Client: An arginine juts from a loop of my target, a DUF3861 domain-containing protein from Pseudomonadota, and my 75-residue minibinder surrounds it.

Target: MKQHRYQITVEHLADAHGNPSTHAEPLRFEAGNHDDILAIAGRMRSRGEFPPDTANALAVGLKLFSEVMLENRGHPLFVDFAPHFRAFMQHLKNGAQRSGADATAAEAAPGSDPQ

Starting binder: MSLYEVMSGLSKTNRSMLEWYLYGDYFDDDWEGFDRVAEEALRAYEERVANGEASSDEDKFDFLFDALNDYKEAR

The predicted pose of the binder on its target:
């Protein structure tokens, strides 16, 4: 699988009470992804469904999580979850489907704008 | 041959993962291009099977995924 290369940095700024972070270093790691995550985040922001940073978090979260599933397709956590994620992504894509295929027992309805 | 016909015979899990991958580019739908590319990938996979170089559901998934993703990136 050909992948873009990313460095992911998670910097803890404050705890849930607003106290300054006690973590001395951010978490840094390299992650591959078959998609341009920055382009996907831009497309998510352009939909206007969420505030910009919420759209960024959704896009980054979806791409990082989904790539882990693609790289670990046989893992029991993901085997059982794959049909549910397929339904979620179909809802996100606004219900577009190719004709003739039955991939799961149930198909998710489109979101709030099916037509 | 359609993409969905090509995917028949993948395990339920790998078919589900390929389907949600296809939904991940929800801003651009070129189903006719995807059908053509999937058929070409299937033929390449079948040649490898005939030569004893591929045989698994994972191999078929990889051929399809790589061909579809290369096509999406080139557009």
């Amino acid at each position: 699988m050909k992948q873009h290369r990313y460095q992911i940095t998670v910097e803890h700024l404050a705890d849930a009470h607003g106290n300054p972070s006690t973590h001395a270093e951010p978490l840094r790691f390299e992650a591959g992804n078959h998609d341009d995550i920055l382009a996907i985040a831009g497309r998510m922001r352009s939909r206007g469904e969420f505030p910009p940073d919420t759209a960024n978090a959704l896009a980054v979260g979806l791409k990082l999580f989904s790539e882990v599933m693609l790289e670990n397709r046989g893992h029991p956590l993901f085997v059982d979850f794959a049909p549910h994620f397929r339904a979620f992504m179909q809802h996100l894509k606004n219900g577009a489907q190719r004709s003739g295929a039955d991939a799961t027992a149930a198909e998710a309805a489109p979101g709030s704008d099916p037509q | 041959m359609s993409l969905y016909e090509v995917m028949s015979g993948l395990s339920k899990t790998n078919r589900s993962m390929l389907e949600w991958y296809l939904y991940g580019d929800y801003f651009d739908d070129d189903w006719e291009g995807f059908d053509r590319v999937a058929e070409e990938a299937l033929r390449a996979y079948e040649e490898r099977v005939a030569n004893g170089e591929a045989s698994s559901d994972e191999d078929k998934f990889d051929f399809l995924f790589d061909a579809l993703n290369d096509y999406k990136e080139a557009r």

Consultant: That is target Arg73, paired with binder Glu58 and Asp62. Nearby, binder Met17 and Trp20 on helix 2 lie against the target's helices. All structures and outcomes here come from computation, not laboratory measurement.

Client: What do Phe27→Gly in the binder's loop and Asn69→His on helix 4 do?

Consultant: This mutant is predicted to bind more tightly and becomes the current lead. Gly27 gives up packing against target Arg43, while His69 adds contact with target Lys2 and a hydrogen bond to the target's His34 backbone. That gain may outweigh the loss, though neither edit is isolated.

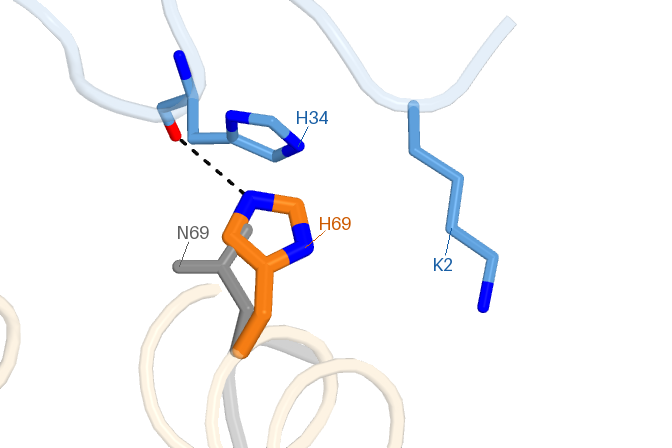
Asn69→His beside target Lys2 and His34, with the old side chain gray, the new one orange and target residues blue. Dashes in these pictures mark polar contacts in a single prediction; some don't hold up in repeat predictions, and the text doesn't count them.

Client: And Tyr23→Met on helix 2, with Tyr26→Leu and Gly27→Glu in the loop?

Consultant: They are expected to enhance affinity, and all carry forward. Flexible Met23 adds target Arg86 and Lys93 to its neighbours. Leu26 keeps only the hydrophobic target residues Ile40 and Met44, while Glu27 forms a salt bridge with target Arg43, plausibly suiting this basic edge.

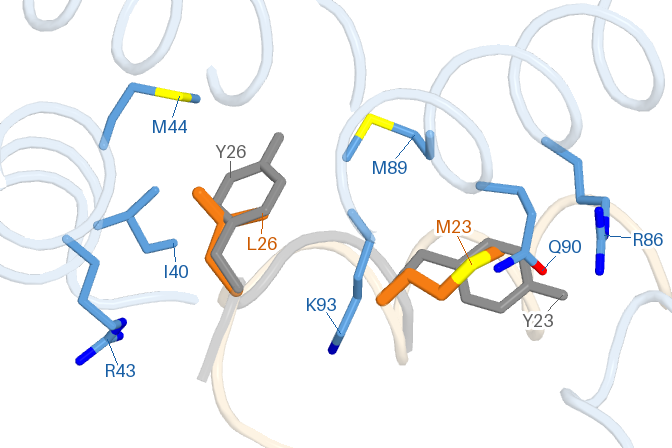
Tyr26→Leu and Tyr23→Met among target Ile40, Met44, Arg86 and Lys93.

Client: What about Met7→Val on helix 1, with Met17→Gln, Met23→Trp and Gly24→Trp on helix 2?

Consultant: That is a far poorer predicted binder. Trp24 reaches target Leu62 and Met89, but the binder shifts and its Leu26 loses its packing. Polar Gln17 also covers less hydrophobic surface; position 7 makes no lasting contact. Crowding by the tryptophans is a possible cause.

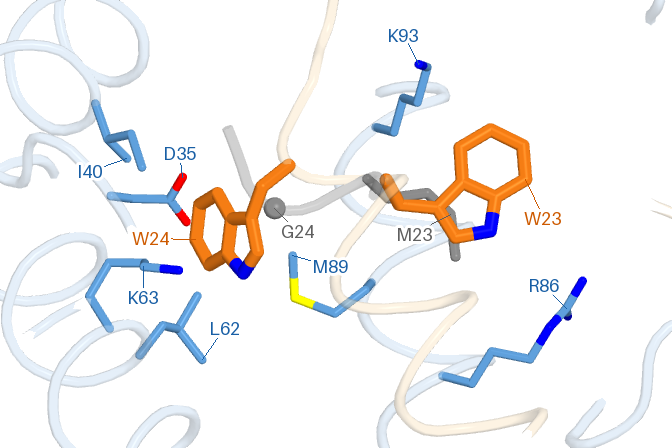
Gly24→Trp and Met23→Trp near target Leu62, Lys63, Met89 and Lys93.

Client: Leu3→Met on helix 1 and Asp25→Glu in the loop?

Consultant: The pair is expected to reduce affinity. Position 3 is off the interface. Glu25 gains a salt bridge to target Lys63, but loses its backbone hydrogen bond to target Arg43 and approaches target Asp35, which may repel it.

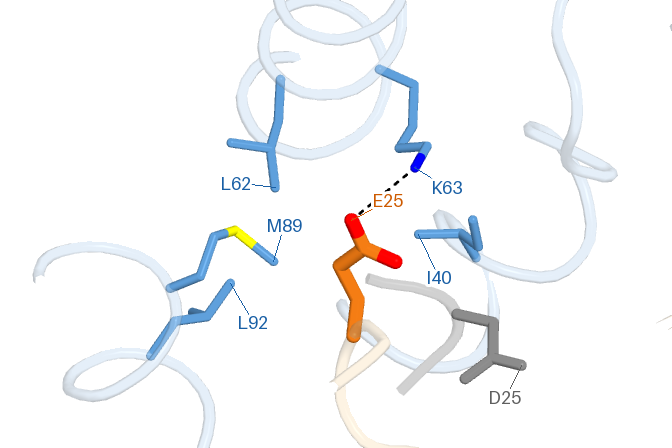
Asp25→Glu near target Ile40, Lys63 and Met89, with the old binder laid onto the new pose.

Client: Lys12→Met on helix 2 and Trp31→Lys on helix 3?

Consultant: Predicted binding is about the same, so neither is kept. Either side chain at 12 rests on target Pro83, and position 31 has no steady partner.

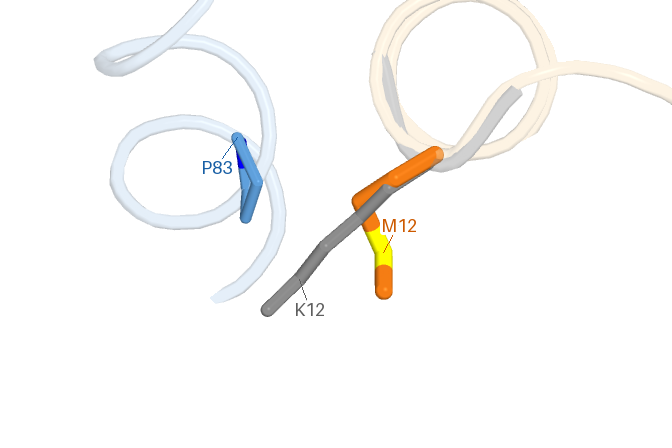
Lys12→Met beside target Pro83.

Client: How about Glu19→Leu on helix 2 and Lys72→Tyr on helix 4?

Consultant: By the model, this mutant is far less likely to bind. Leucine cannot keep Glu19's salt bridge to target Arg86, whereas Lys72 only grazes target Asp35. I suspect the lost charge, but the mutant cannot be placed reliably, so its contacts are unknown.

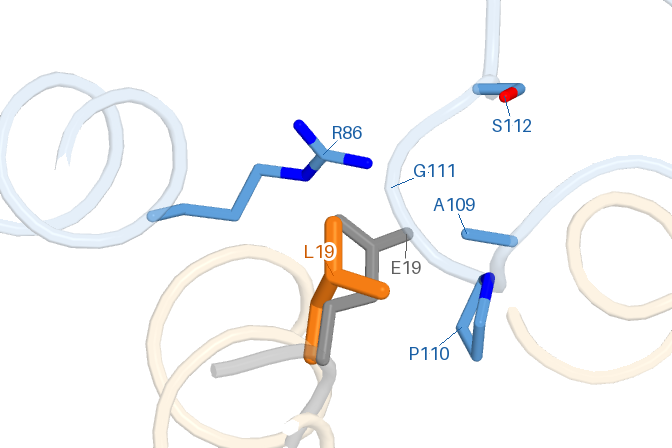
Glu19→Leu near target Arg86, with the mutant laid onto the earlier design's pose.

Client: Met17→Trp, with Asp29→Gln in the loop?

Consultant: It is predicted to bind much more weakly. Neutral Gln29 loses the salt bridge to target Lys93. Trp17 reaches target Phe78, but binder Trp20 comes off target Met69, suggesting crowding. Either edit could be responsible.

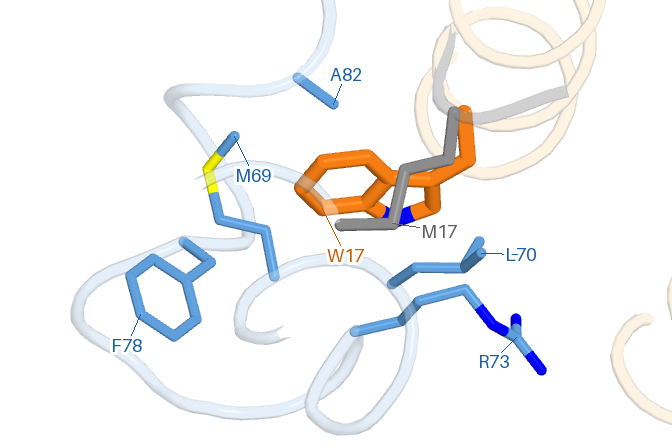
Met17→Trp against target Met69, Arg73, Phe78 and Ala82.

Client: Met17→Leu and Gly24→Met, with Glu58→Asp on helix 4?

Consultant: Together they make a poorer predicted binder. Met24 fills space by target Leu62, Phe85 and Met89, Asp58 keeps the bridge to target Arg73, and Leu17 loses target Leu70. These contacts don't clearly explain the decline.

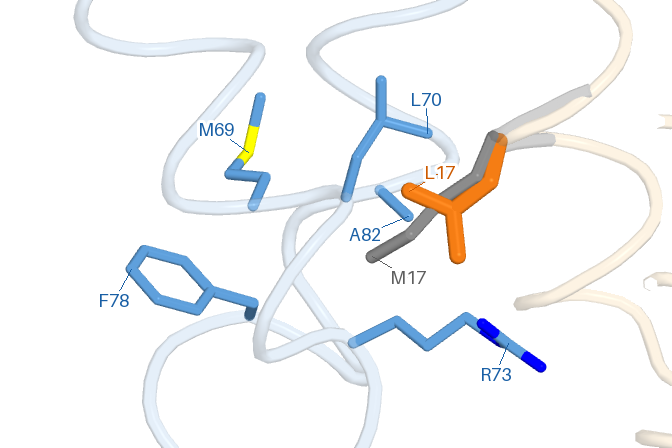
Met17→Leu against target Met69, Leu70, Arg73 and Ala82.

Client: Asn14→Leu on helix 2, with Asp29→Glu?

Consultant: Expected affinity hardly moves, and the current lead stays. Leu14 replaces a hydrogen bond to target Arg73 with packing, while Glu29 preserves the charge pairing with target Lys93.

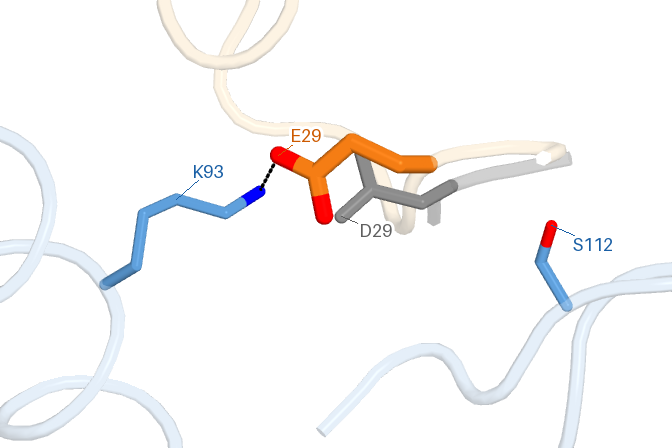
Asp29→Glu near target Lys93, with the old binder laid onto the new pose.

Client: What of Arg15→Lys, Met17→Thr, Trp20→Val and Tyr21→Gln, all on helix 2?

Consultant: The prediction is weaker binding. On the target, Val20 no longer reaches Ser66 or Leu70, Thr17 leaves Met69 and Ala82, and Gln21 only brushes His34. Position 15 has no stable contact. The smaller side chains probably leave hydrophobic surface uncovered.

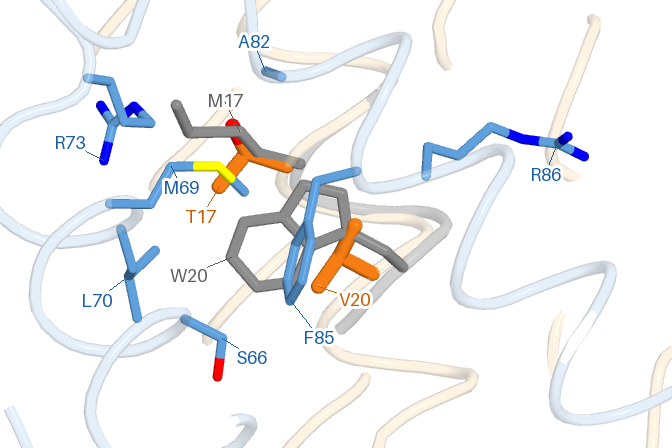
Trp20→Val and Met17→Thr facing target Ser66, Met69, Leu70 and Ala82.

Client: Leu3→Met and Tyr4→Phe on helix 1, Met17→Val, and Phe61→Tyr on helix 4?

Consultant: This is an about equally good predicted binder, and it is not adopted. Positions 3 and 4 stay clear of the target, and Tyr61 still leans on target Arg73. Val17 touches only that arginine, so methionine's wider reach appears dispensable here.

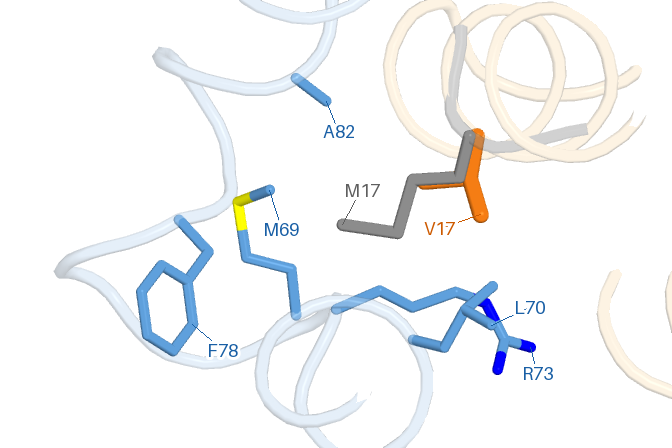
Met17→Val near target Met69, Leu70, Arg73 and Ala82.

Client: Tyr4→Glu, Gly24→Met and Glu58→Asp, with Ala50→Arg on helix 3?

Consultant: This mutant is more likely to bind, by the model, and becomes the current lead. Where glycine scarcely makes contact, Met24 nestles against target Leu62, Lys63, Ser66, Phe85 and Met89. Asp58 still pairs with target Arg73; Glu4 and Arg50 lie outside the interface. Filling that hollow plausibly helps. The earlier mutant with Met24 and Asp58 may have suffered from Leu17, although positions 4 and 50 differ too.

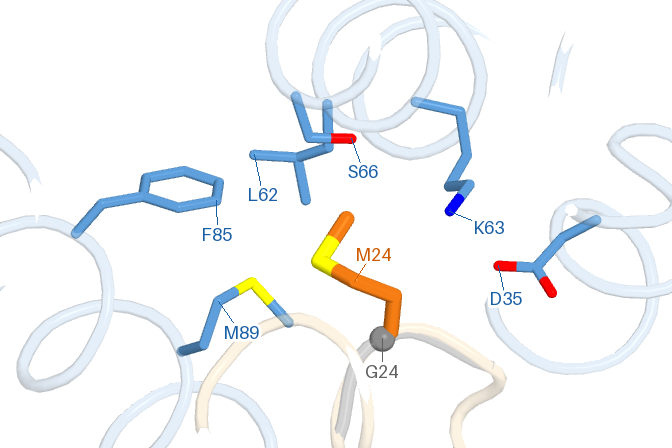
Gly24→Met among target Leu62, Lys63, Ser66, Phe85 and Met89.

Client: Asn14→Thr and Asp25→Asn?

Consultant: Reduced affinity is expected. Thr14 loses touch with target Arg73, which both asparagine and leucine reach. Asn25 retains its backbone hydrogen bond to target Arg43 but removes a negative charge near it. Either loss may matter.

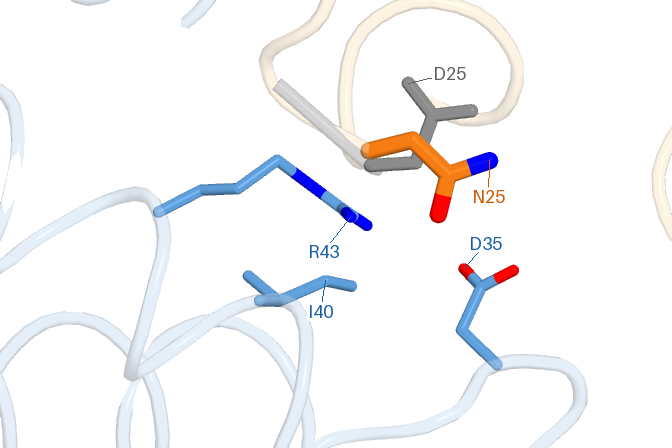
Asp25→Asn near target Asp35, Ile40 and Arg43.

Client: Glu19→Asp, with Asp58→Ala and Asp62→Ala on helix 4?

Consultant: That mutant is predicted to bind more weakly. Asp19 still bridges to target Arg86, but the alanines strip target Arg73 of its acidic partners, which seems the likelier cause.

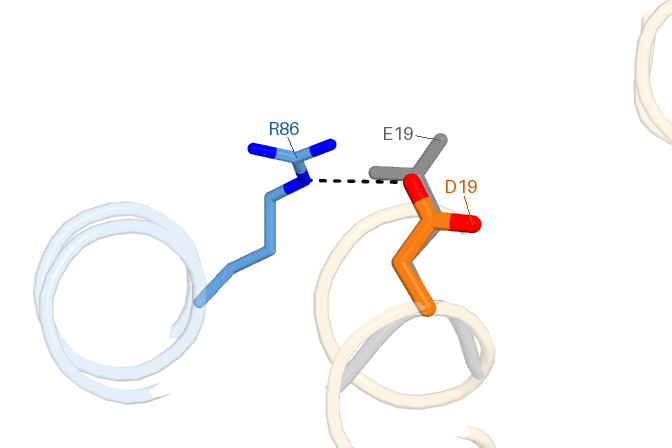
Glu19→Asp beside target Arg86.

Client: Lys12→Ile and Met24→Arg, with Asp70→Trp on helix 4?

Consultant: Binding becomes less likely, by the model. Ile12 stays on target Pro83, but charged Arg24 leaves the hollow for target Asp35. Trp70 loses the bridge to target Lys2. That bridge also vanishes in the Leu14 mutant at no evident cost, so I suspect the emptied hollow.

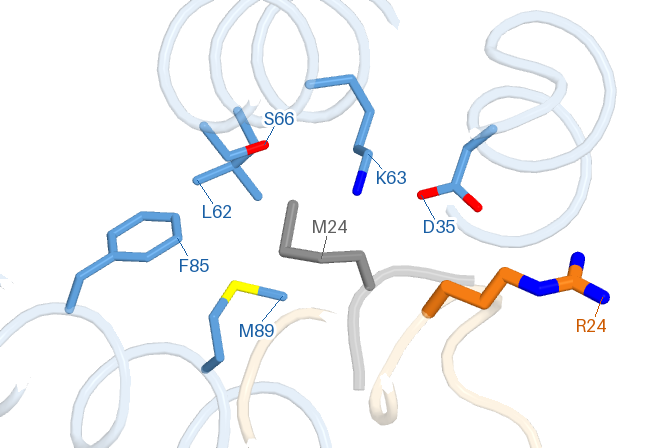
Met24→Arg with target Asp35, Leu62, Phe85 and Met89.

Client: Ser16→Gln on helix 2, with Met17→Phe, Met24→Ser and Leu26→Phe?

Consultant: The result is a poorer predicted binder. Gln16 keeps target Ala82 and Pro83, and both phenylalanines broaden their contacts, yet small, polar Ser24 offers only a hydrogen bond to target Lys63. Extra packing elsewhere may not replace methionine's.

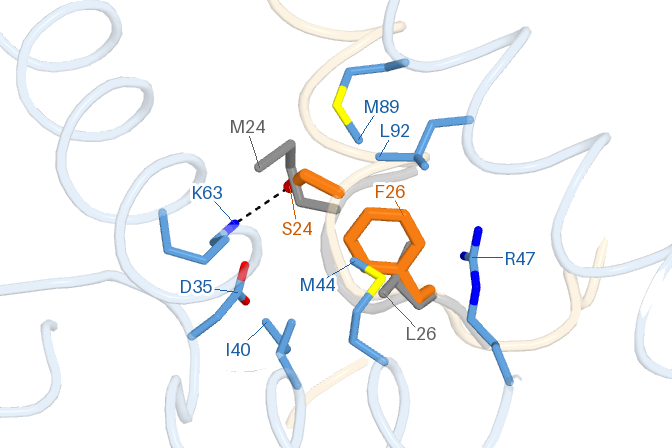
Leu26→Phe and Met24→Ser near target Ile40, Met44, Lys63 and Met89.

Client: Which design is best overall?

Consultant: The current lead, predicted to bind far more tightly than the start. It carries Tyr4→Glu, Tyr23→Met, Gly24→Met, Tyr26→Leu, Phe27→Glu, Ala50→Arg, Glu58→Asp and Asn69→His.

Final binder: MSLEEVMSGLSKTNRSMLEWYLMMDLEDDDWEGFDRVAEEALRAYEERVRNGEASSDDDKFDFLFDALHDYKEAR

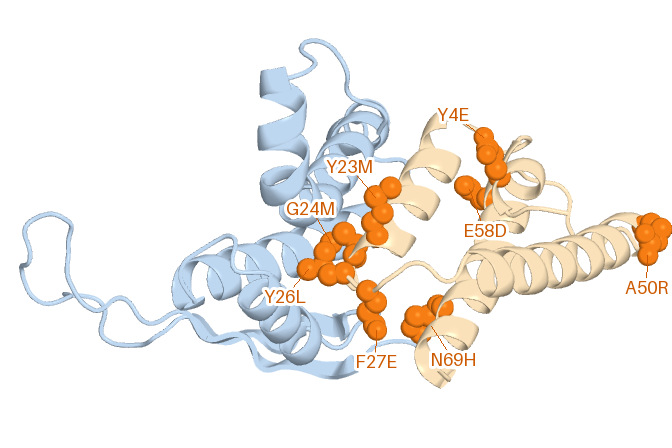
The final complex, with the target pale blue, the binder pale orange and side chains that differ from the start as orange spheres.

Client: So what does this target want?

Consultant: The predictions favor a hydrophobic centre: binder Met17, Trp20, Met23 and Met24 over the target surface around Leu62, Met69, Phe85 and Met89, with binder Leu26 on target Ile40 and Met44. Around it, they favor binder acids facing target bases: Glu19 to Arg86, Glu27 to Arg43, Asp or Glu at 29 to Lys93, and Asp58 and Asp62 to Arg73. Binder His69 meets the target's His34 backbone.

They disfavor small or charged residues at binder position 24, bulky aromatics at 17 or 24, shrinking Trp20, replacing Asp25, and leaving target Arg73, Arg86 or Lys93 without an acid. Since these edits all come in combinations, each preference remains an inference.